Q: The target is a chemoreceptor zinc-binding domain-containing protein from Betaproteobacteria.

Target sequence: MHLGNAIATHEEWKTALRNAIAGSATLDVVTISADNRCEFGQWLYGEGKRLFGELPIHAHCVETHRLFHVEAGKIAEAINVRNFVDANGMLASNTPFSKTSSALADSILQLRQEAVTSPGIISLIAKLSV

Starting nanobody, numbered sequentially along the chain: QLQLQESGPGLVKPSETLSLTCTVSGGGGSMNLFIWSWIRQPPGKGLEWIGHISPLLGKDYNPSLKNRVTISVDTSKNQFSLKLSSVTAADTAVYYCARVRGVDLPIESRGQGTLVTVSS

Modelled complex:
Amino acid sequence: MHLGNAIATHEEWKTALRNAIAGSATLDVVTISADNRCEFGQWLYGEGKRLFGELPIHAHCVETHRLFHVEAGKIAEAINVRNFVDANGMLASNTPFSKTSSALADSILQLRQEAVTSPGIISLIAKLSV
Amino acid sequence: QLQLQESGPGLVKPSETLSLTCTVSGGGGSMNLFIWSWIRQPPGKGLEWIGHISPLLGKDYNPSLKNRVTISVDTSKNQFSLKLSSVTAADTAVYYCARVRGVDLPIESRGQGTLVTVSS
């Protein structure tokens, strides 16, 4: 798992949700709301927990990532009931979705920074993971 | 009007890699928030799930096949692909690509299927 890729992938969600609105898509709200099915979520609960689970920043990443998926799920629900006014409004700046997106990106950057500076892990795993 | 179309060789030699591509059209946009699956049906048998991929929602494989399976997606071409390595006669089947509404939900739409025969 490349942590830079995790940030980029989660930033793509805004465009993907806008495209779903434009296409009048029907989305899988259950899967979108889940924090353990995307590649980063699988890593957080798997190898990321094994390597970095003792760092407080790991728990913080889990929480910000969970909140991101909750907000994405709310937007998907609005799309599925064809409330595109609300869905578009939820994607705007200064919304819970936008704030959780920024918080998630910040927490991933901090995890990457702390992984690199960890004495017992920095020599091999952090250099390969970032 | 979502349409899915399988393509690839119909004959593969034992021990080689089976390689198929699914081309997606008419789905109203991006592949990113949907789940794209490969399924097969051996002659005279039921459907077997091979695995799935989503660009944003992750990937997963049938545990019995996962050591030999790679599924990838190319959103720029609206395609996703299957590679199944080290094939034997047991891998002879009709292969289908599909979009599913959710991980545990029924197939929403699938292609016509393509027969792949593994034979010397």
């Amino acid at each position: 798992m490349h942590l830079g890729n995790a940030i980029a992938t989660h930033e793509e969600w805004k465009t993907a949700l806008r495209n779903a609105i434009a296409g009048s898509a029907t989305l899988d709200v259950v899967t979108i709301s889940a924090d353990n099915r995307c590649e980063f979520g699988q890593w957080l609960y798997g190898e990321g927990k094994r390597l970095f689970g003792e760092l407080p920043i790991h728990a913080h990443c889990v929480e910000t990532h969970r909140l991101f998926h909750v907000e994405a799920g709310k937007i998907a629900e609005a799309i599925n009931v064809r409330n595109f006014v609300d869905a578009n409004g939820m994607l705007a700046s200064n919304t819970p979705f936008s704030k959780t997106s920024s918080a998630l990106a910040d927490s991933i950057l901090q995890l990457r920074q702390e992984a690199v500076t960890s004495p017992g892990i920095i020599s091999l795993i952090a250099k390969l993971s970032v | 009007q979502l349409q899915l179309q399988e393509s690839g060789p119909g004959l593969v030699k034992p021990s080689e890699t089976l390689s198929l591509t699914c081309t997606v059209s008419g789905g109203g946009g991006s592949m990113n928030l949907f789940i794209w699956s490969w399924i097969r049906q051996p002659p005279g048998k039921g459907l077997e799930w091979i695995g799935h991929i989503s660009p944003l929602l992750g990937k997963d494989y049938n545990p019995s096949l996962k050591n030999r399976v790679t599924i990838s997606v190319d959103t720029s071409k609206n395609q996703f692909s299957l590679k199944l390595s080290s094939v034997t006669a047991a891998d002879t089947a009709v292969y289908y690509c599909a979009r599913v509404r959710g991980v545990d939900l029924p197939i929403e739409s699938r292609g016509q299927g393509t027969l792949v025969t593994v034979s010397s």

A: All structures and binding effects discussed here are predicted by computation, not measured in a laboratory.

Q: What does the first change to the binder, p.Gly58Asp in its CDR2 loop, do?

A: It is computed to be unfavorable, so Gly58 stays. The glycine grazes the target's Arg37, Cys38, Glu39 and Gln42. Aspartate rests against Arg37, and binder Leu57 gains a backbone hydrogen bond with Cys38. Lost flexibility, or a negative charge near Glu39, may outweigh those gains.

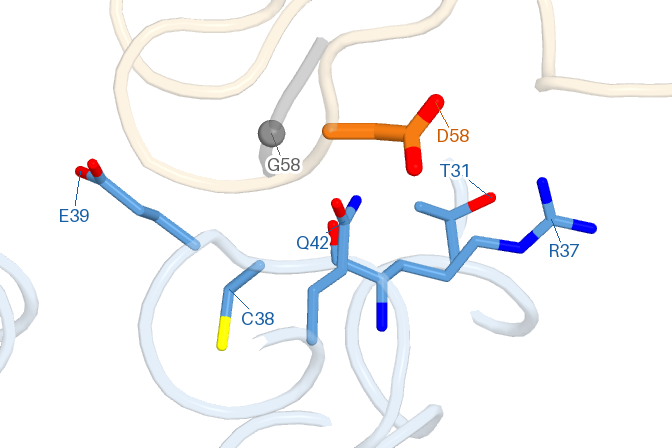
The p.Gly58Asp site, with the old residue in gray, the new in orange and target Arg37, Cys38, Glu39 and Gln42 in blue. In every panel, a dashed line is a polar contact in that particular model; the description keeps to bonds found in a majority of the models.

Q: How does p.Leu33Met in CDR1 fare?

A: This candidate ranks lower than the running best. Leu33 sits against a hydrophobic patch formed by target Trp13, Ala16, Leu17 and Leu27. Methionine keeps those contacts and also reaches Ile32, but its more flexible chain may cost more to hold in place.

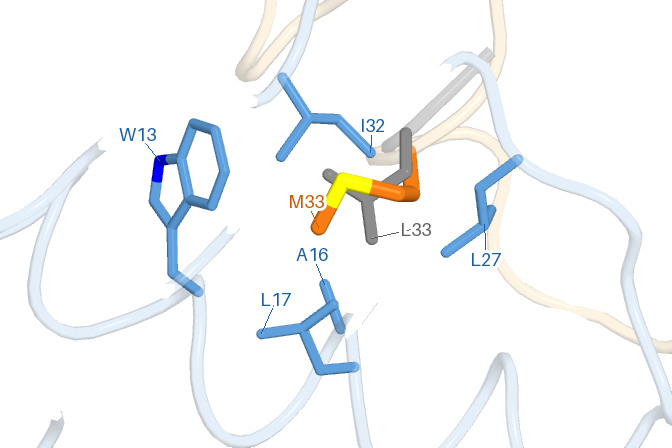
The change p.Leu33Met among target Trp13, Ala16, Leu17, Leu27 and Ile32.

Q: And p.Asp104Glu in CDR3?

A: It is predicted to be tolerated, with no real gain, and is not kept. Both acidic side chains only brush target Arg37, so the extra length adds no substantial contact.

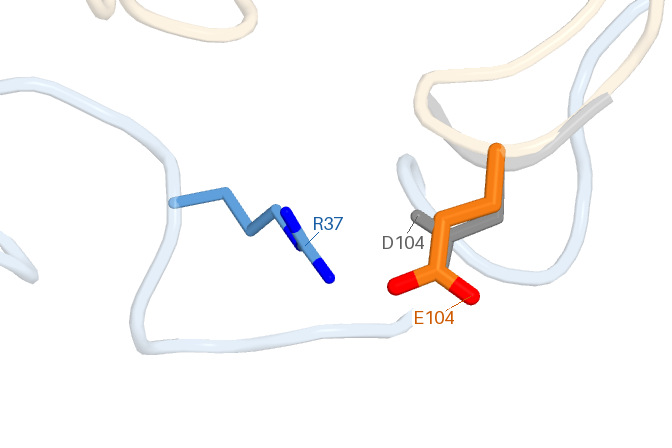
The change p.Asp104Glu beside target Arg37.

Q: What happens with p.Leu57His in CDR2?

A: The change is predicted to be severely damaging. Leu57 nestles against target Trp13, Thr31 and Ile32, whereas the histidine candidate cannot be placed reliably on the target. A polar ring probably suits this largely nonpolar surface poorly.

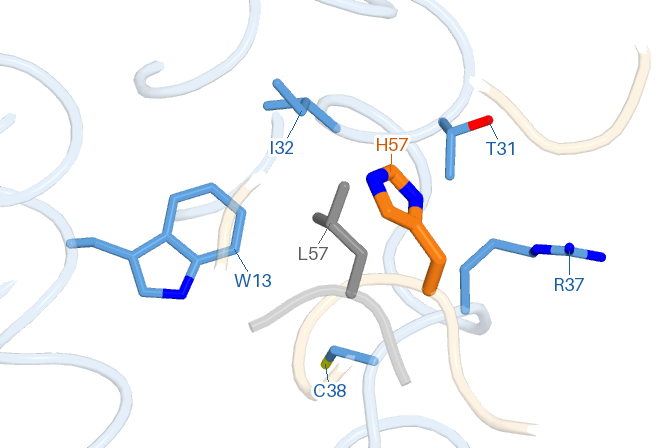
The change p.Leu57His with target Trp13, Thr31 and Ile32.

Q: What about p.Arg101His in CDR3?

A: It ranks about level with the running best, which remains the starting design. Arg101 skims target Thr26 and Asp28. Histidine lies more fully against Asp28, and the backbone of binder Gly102 gains a hydrogen bond to that residue, yet these contacts bring no net advantage.

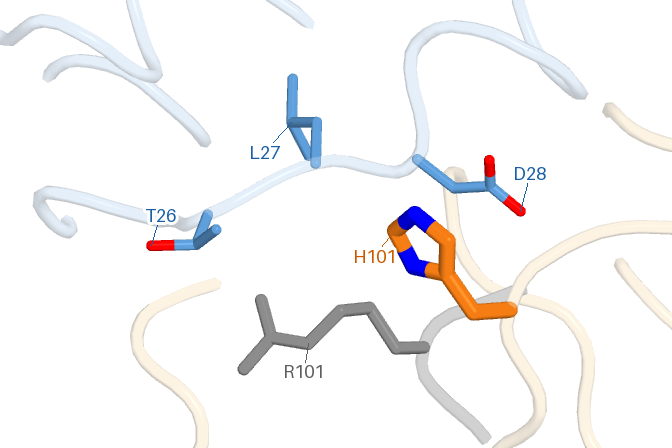
The change p.Arg101His near target Thr26, Leu27 and Asp28.

Q: How does p.Leu33Asp compare?

A: It ranks far lower. The binder adopts a different pose, with residue 33 off the hydrophobic patch. Aspartate meets target Thr15 and makes a backbone hydrogen bond to Asn19, but lies near the like charge of Glu12. The cost of burying a carboxylate in leucine's place plausibly drives the shift.

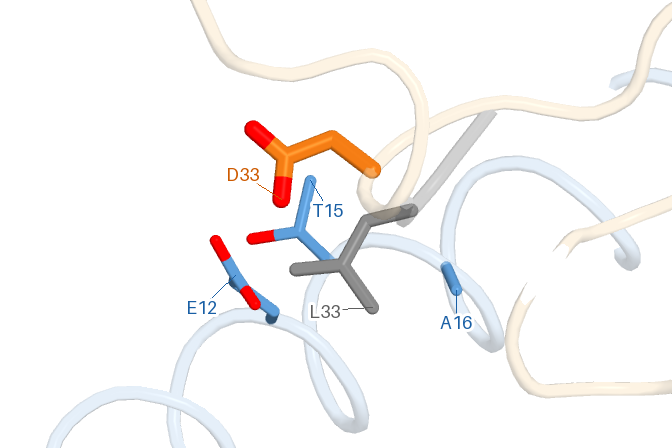
The change p.Leu33Asp with target Glu12, Thr15 and Ala16, the old binder overlaid on the new pose.

Q: What is the prediction for p.Leu57Glu?

A: Glutamate is computed to be strongly unfavorable. No dependable pose emerges, so its contacts are unknown. In leucine's place against target Trp13 and Ile32, a charged group would presumably shed water with little in return.

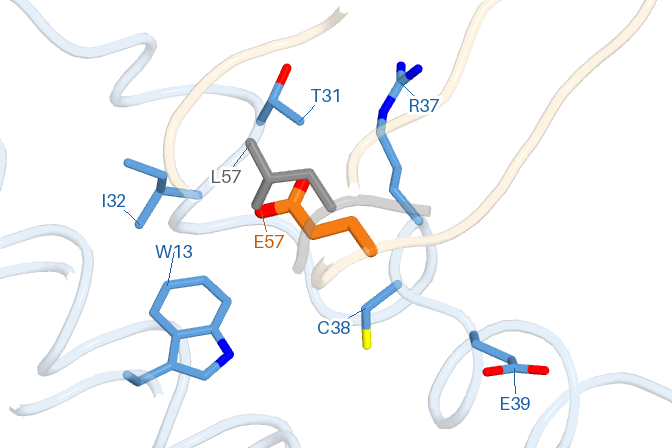
The p.Leu57Glu candidate overlaid on the earlier pose, with target Trp13, Thr31, Ile32 and Glu39.

Q: And p.Gly102Tyr in CDR3?

A: This one is predicted to be highly damaging. Gly102 lightly touches target Asp28, and with tyrosine the binder's placement becomes uncertain. There may be no room for a large ring, or the loop may need glycine's backbone freedom.

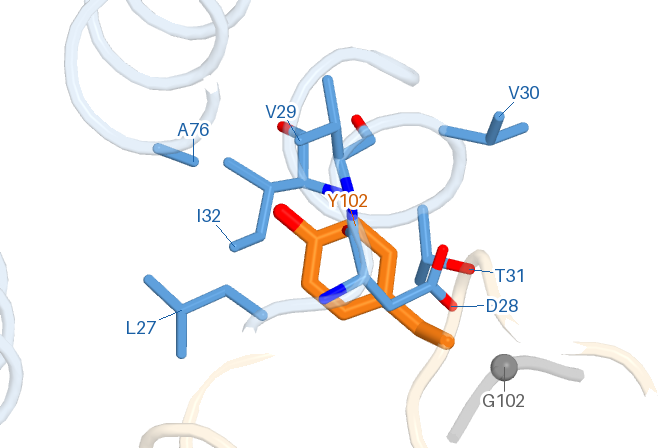
The p.Gly102Tyr candidate overlaid on the earlier pose, with target Leu27 through Ile32 and Ala76.

Q: What does p.Phe34His in CDR1 do?

A: It is predicted to be advantageous, and this candidate becomes the running best. Phe34 leans on target Leu27, while histidine only grazes Ala25, Thr26 and Leu27. The lighter contact does not explain the gain, though a smaller, more polar ring might sit more comfortably beside this target loop.

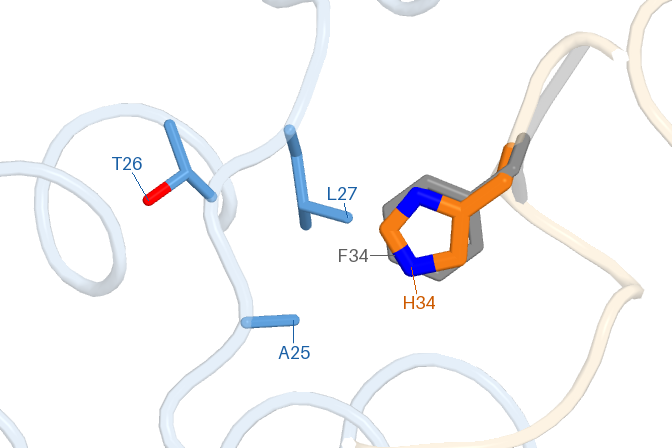
The change p.Phe34His beside target Ala25, Thr26 and Leu27.

Q: With His34 in place, how does p.Ile35Arg fare?

A: Arginine ranks far lower, so Ile35 stays. This CDR1 isoleucine rests against target Asp28, which arginine scarcely touches despite its opposite charge. Binder Leu56 also loses its contact with target Glu12, suggesting that the long side chain disturbs the fit beyond its own site.

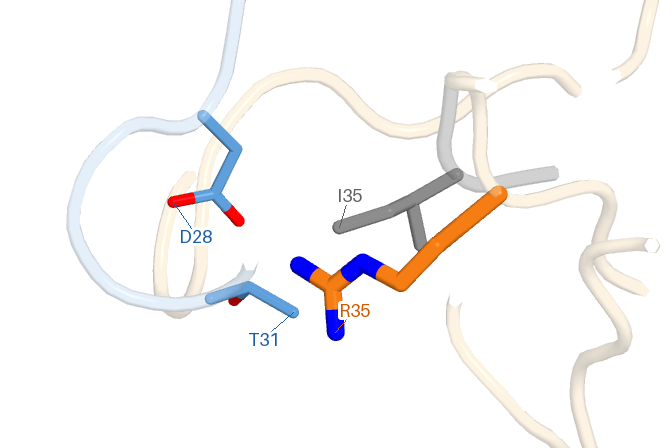
The change p.Ile35Arg with target Asp28 and Thr31.

Q: What about p.Arg101Gln?

A: Glutamine is computed to be favorable and joins His34 in the running best. Arg101 makes glancing contact with target Leu27 and Asp28, and glutamine only with Asp28, so these contacts offer no clear reason. Shortening the side chain or removing its charge may not be the whole story, since histidine was merely tolerated in the starting design.

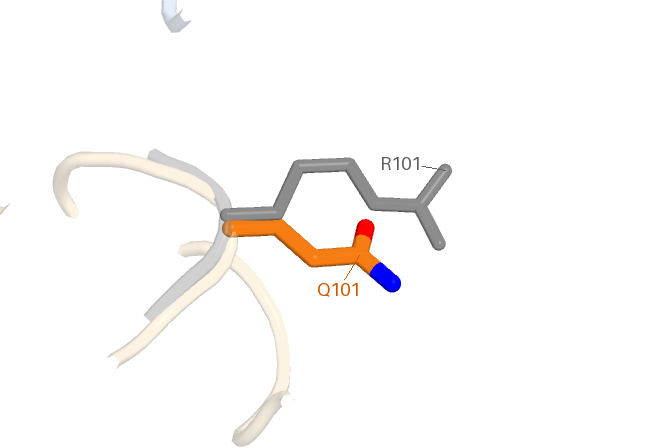
The change p.Arg101Gln, with no target residue close enough to draw.

Q: How does p.Pro55Gly in CDR2 compare?

A: It is predicted to be very damaging. Pro55 hardly meets target Thr9, yet the glycine candidate has no trustworthy pose. Proline restricts the backbone, so it may hold the loop in a shape that presents binder Leu56 and Leu57 to the target.

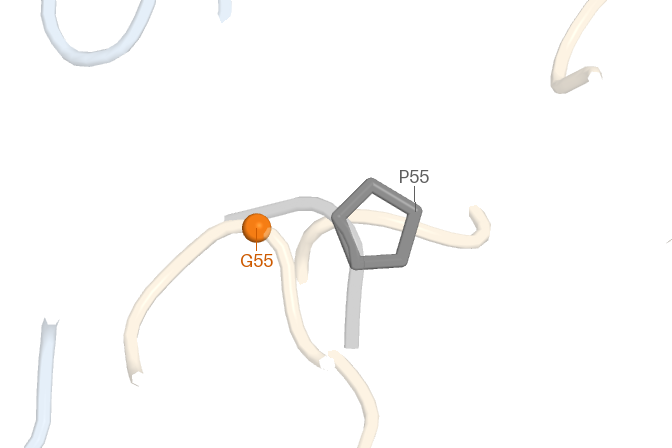
The change p.Pro55Gly, with no target residue near enough to show.

Q: And p.Ile35Leu?

A: It ranks lower and is dropped. Ile35 now only brushes target Asp28, while leucine settles against Thr31. Binder Gly102 gains a backbone hydrogen bond to Asp28, but binder Val103 loses both its own bond to Asp28 and its contact with Thr31. The different branching seems to nudge CDR3 out of a better arrangement.

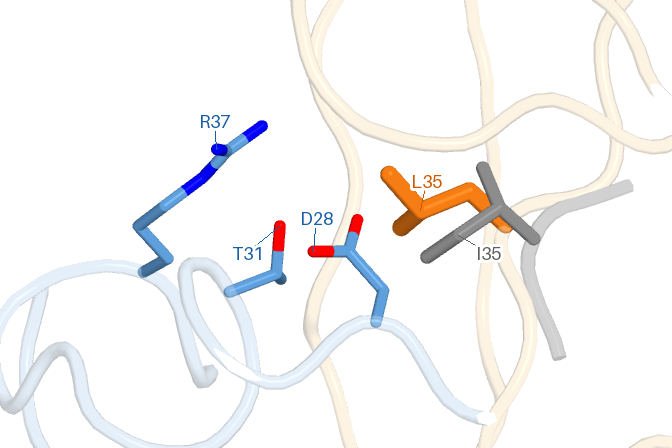
The change p.Ile35Leu with target Asp28, Thr31 and Arg37.

Q: What happens with p.Leu57Tyr?

A: Tyrosine is computed to be highly unfavorable. Leucine's fit against target Trp13, Thr31 and Ile32 gives way to a complex too uncertain to interpret. The ring and its hydroxyl may be too bulky or too polar for the site.

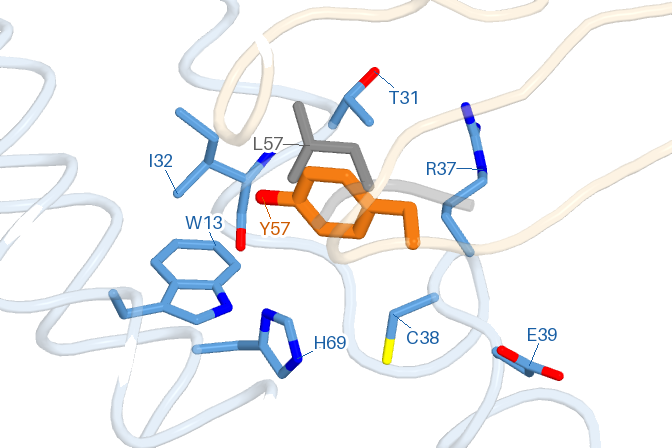
The change p.Leu57Tyr among target Trp13, Thr31, Ile32 and His69.

Q: What is the prediction for p.Leu33Val?

A: The candidate ranks far lower. In the running best, Leu33 contacts target Trp13, Ala16, Leu17, Leu27 and Ile32, but valine yields no reliable placement. Being shorter and branched closer to the backbone, it probably cannot span that patch, even though it is hydrophobic.

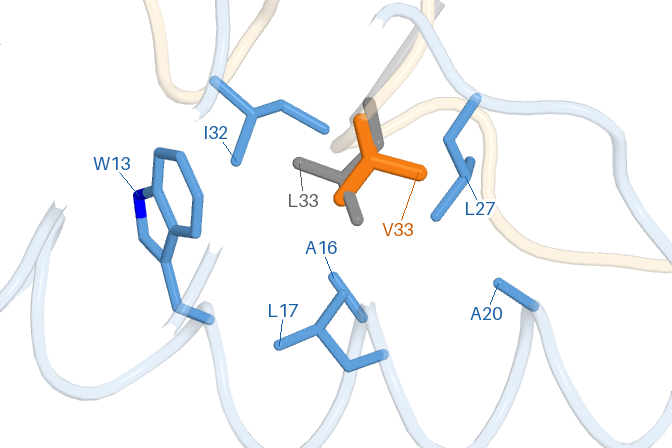
The change p.Leu33Val among target Trp13, Ala16, Leu17, Leu27 and Ile32.

Q: How does p.Asn32Ser in CDR1 fare?

A: Serine is predicted to be advantageous and is carried into the running best. Asn32 skims target Glu12 and Ala16, and serine only Ala16. A smaller polar residue may fit more easily beside this helix, although no new contact accounts for the gain.

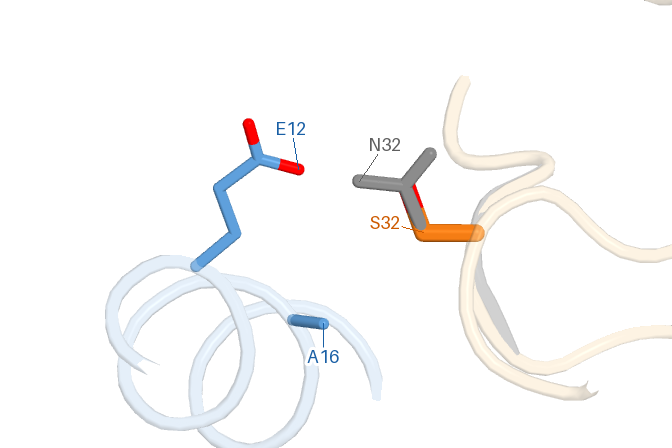
The change p.Asn32Ser beside target Glu12 and Ala16.

Q: What about p.Leu57Gln?

A: It is computed to be strongly unfavorable, and Leu57 stays. Glutamine retains contact with target Trp13 and Thr31 but loses Ile32. Binder Leu33 also parts from Ile32, and binder Val103 from Thr31. A polar amide here appears to loosen the neighboring packing as well as its own.

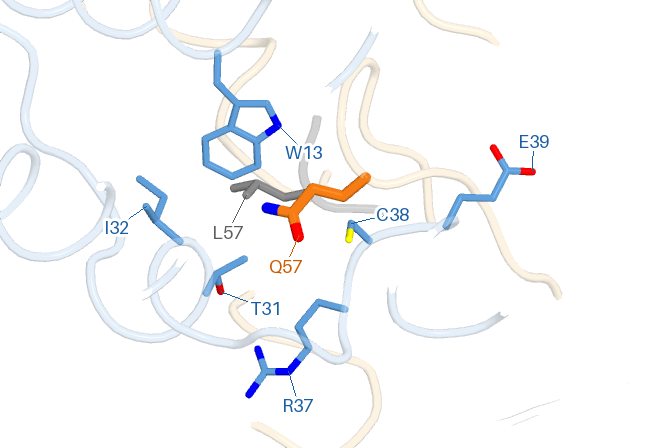
The change p.Leu57Gln with target Trp13, Thr31 and Ile32.

Q: Which design is best overall?

A: The one combining p.Asn32Ser, p.Phe34His and p.Arg101Gln. It ranks far higher than the start, and its interface is predicted with confidence.

Final sequence: QLQLQESGPGLVKPSETLSLTCTVSGGGGSMSLHIWSWIRQPPGKGLEWIGHISPLLGKDYNPSLKNRVTISVDTSKNQFSLKLSSVTAADTAVYYCARVQGVDLPIESRGQGTLVTVSS

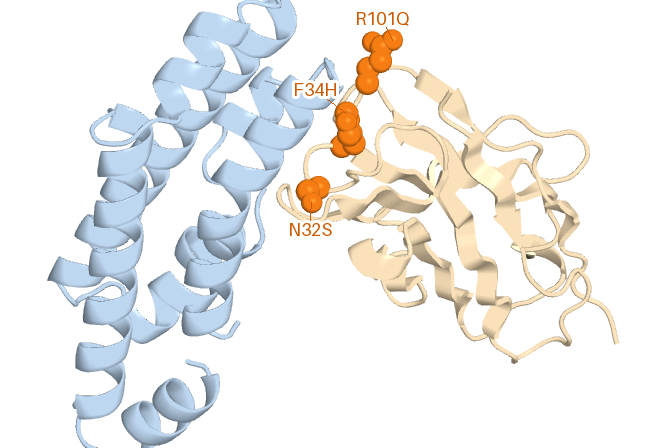
The whole final complex, with the target in pale blue, the binder in pale orange and side chains that differ from the start as orange spheres.

Q: What does this target want from a binder?

A: The predictions favor a cluster of binder leucines around target Trp13. Beyond that shared contact, Leu33 covers target Ala16, Leu17, Leu27 and Ile32, Leu56 meets Thr9 and Glu12, and Leu57 meets Thr31 and Ile32. Binder Val103 adds contact with target Thr31 and a backbone hydrogen bond to Asp28. Leucine outranks every alternative tried at 33 and 57, so shape seems to matter along with hydrophobicity. The case for Leu56 and Val103 rests on contacts alone.

The predicted gains come at the edge of this cluster, from smaller, polar binder residues: serine at 32, histidine at 34 and glutamine at 101. Either acidic residue serves at 104. The predictions also favor keeping Ile35, Pro55, Gly58 and Gly102, which may support the loops' shapes. They argue against charge or a different length at 33, against polar or aromatic side chains at 57, and against choosing a change simply because it adds a contact.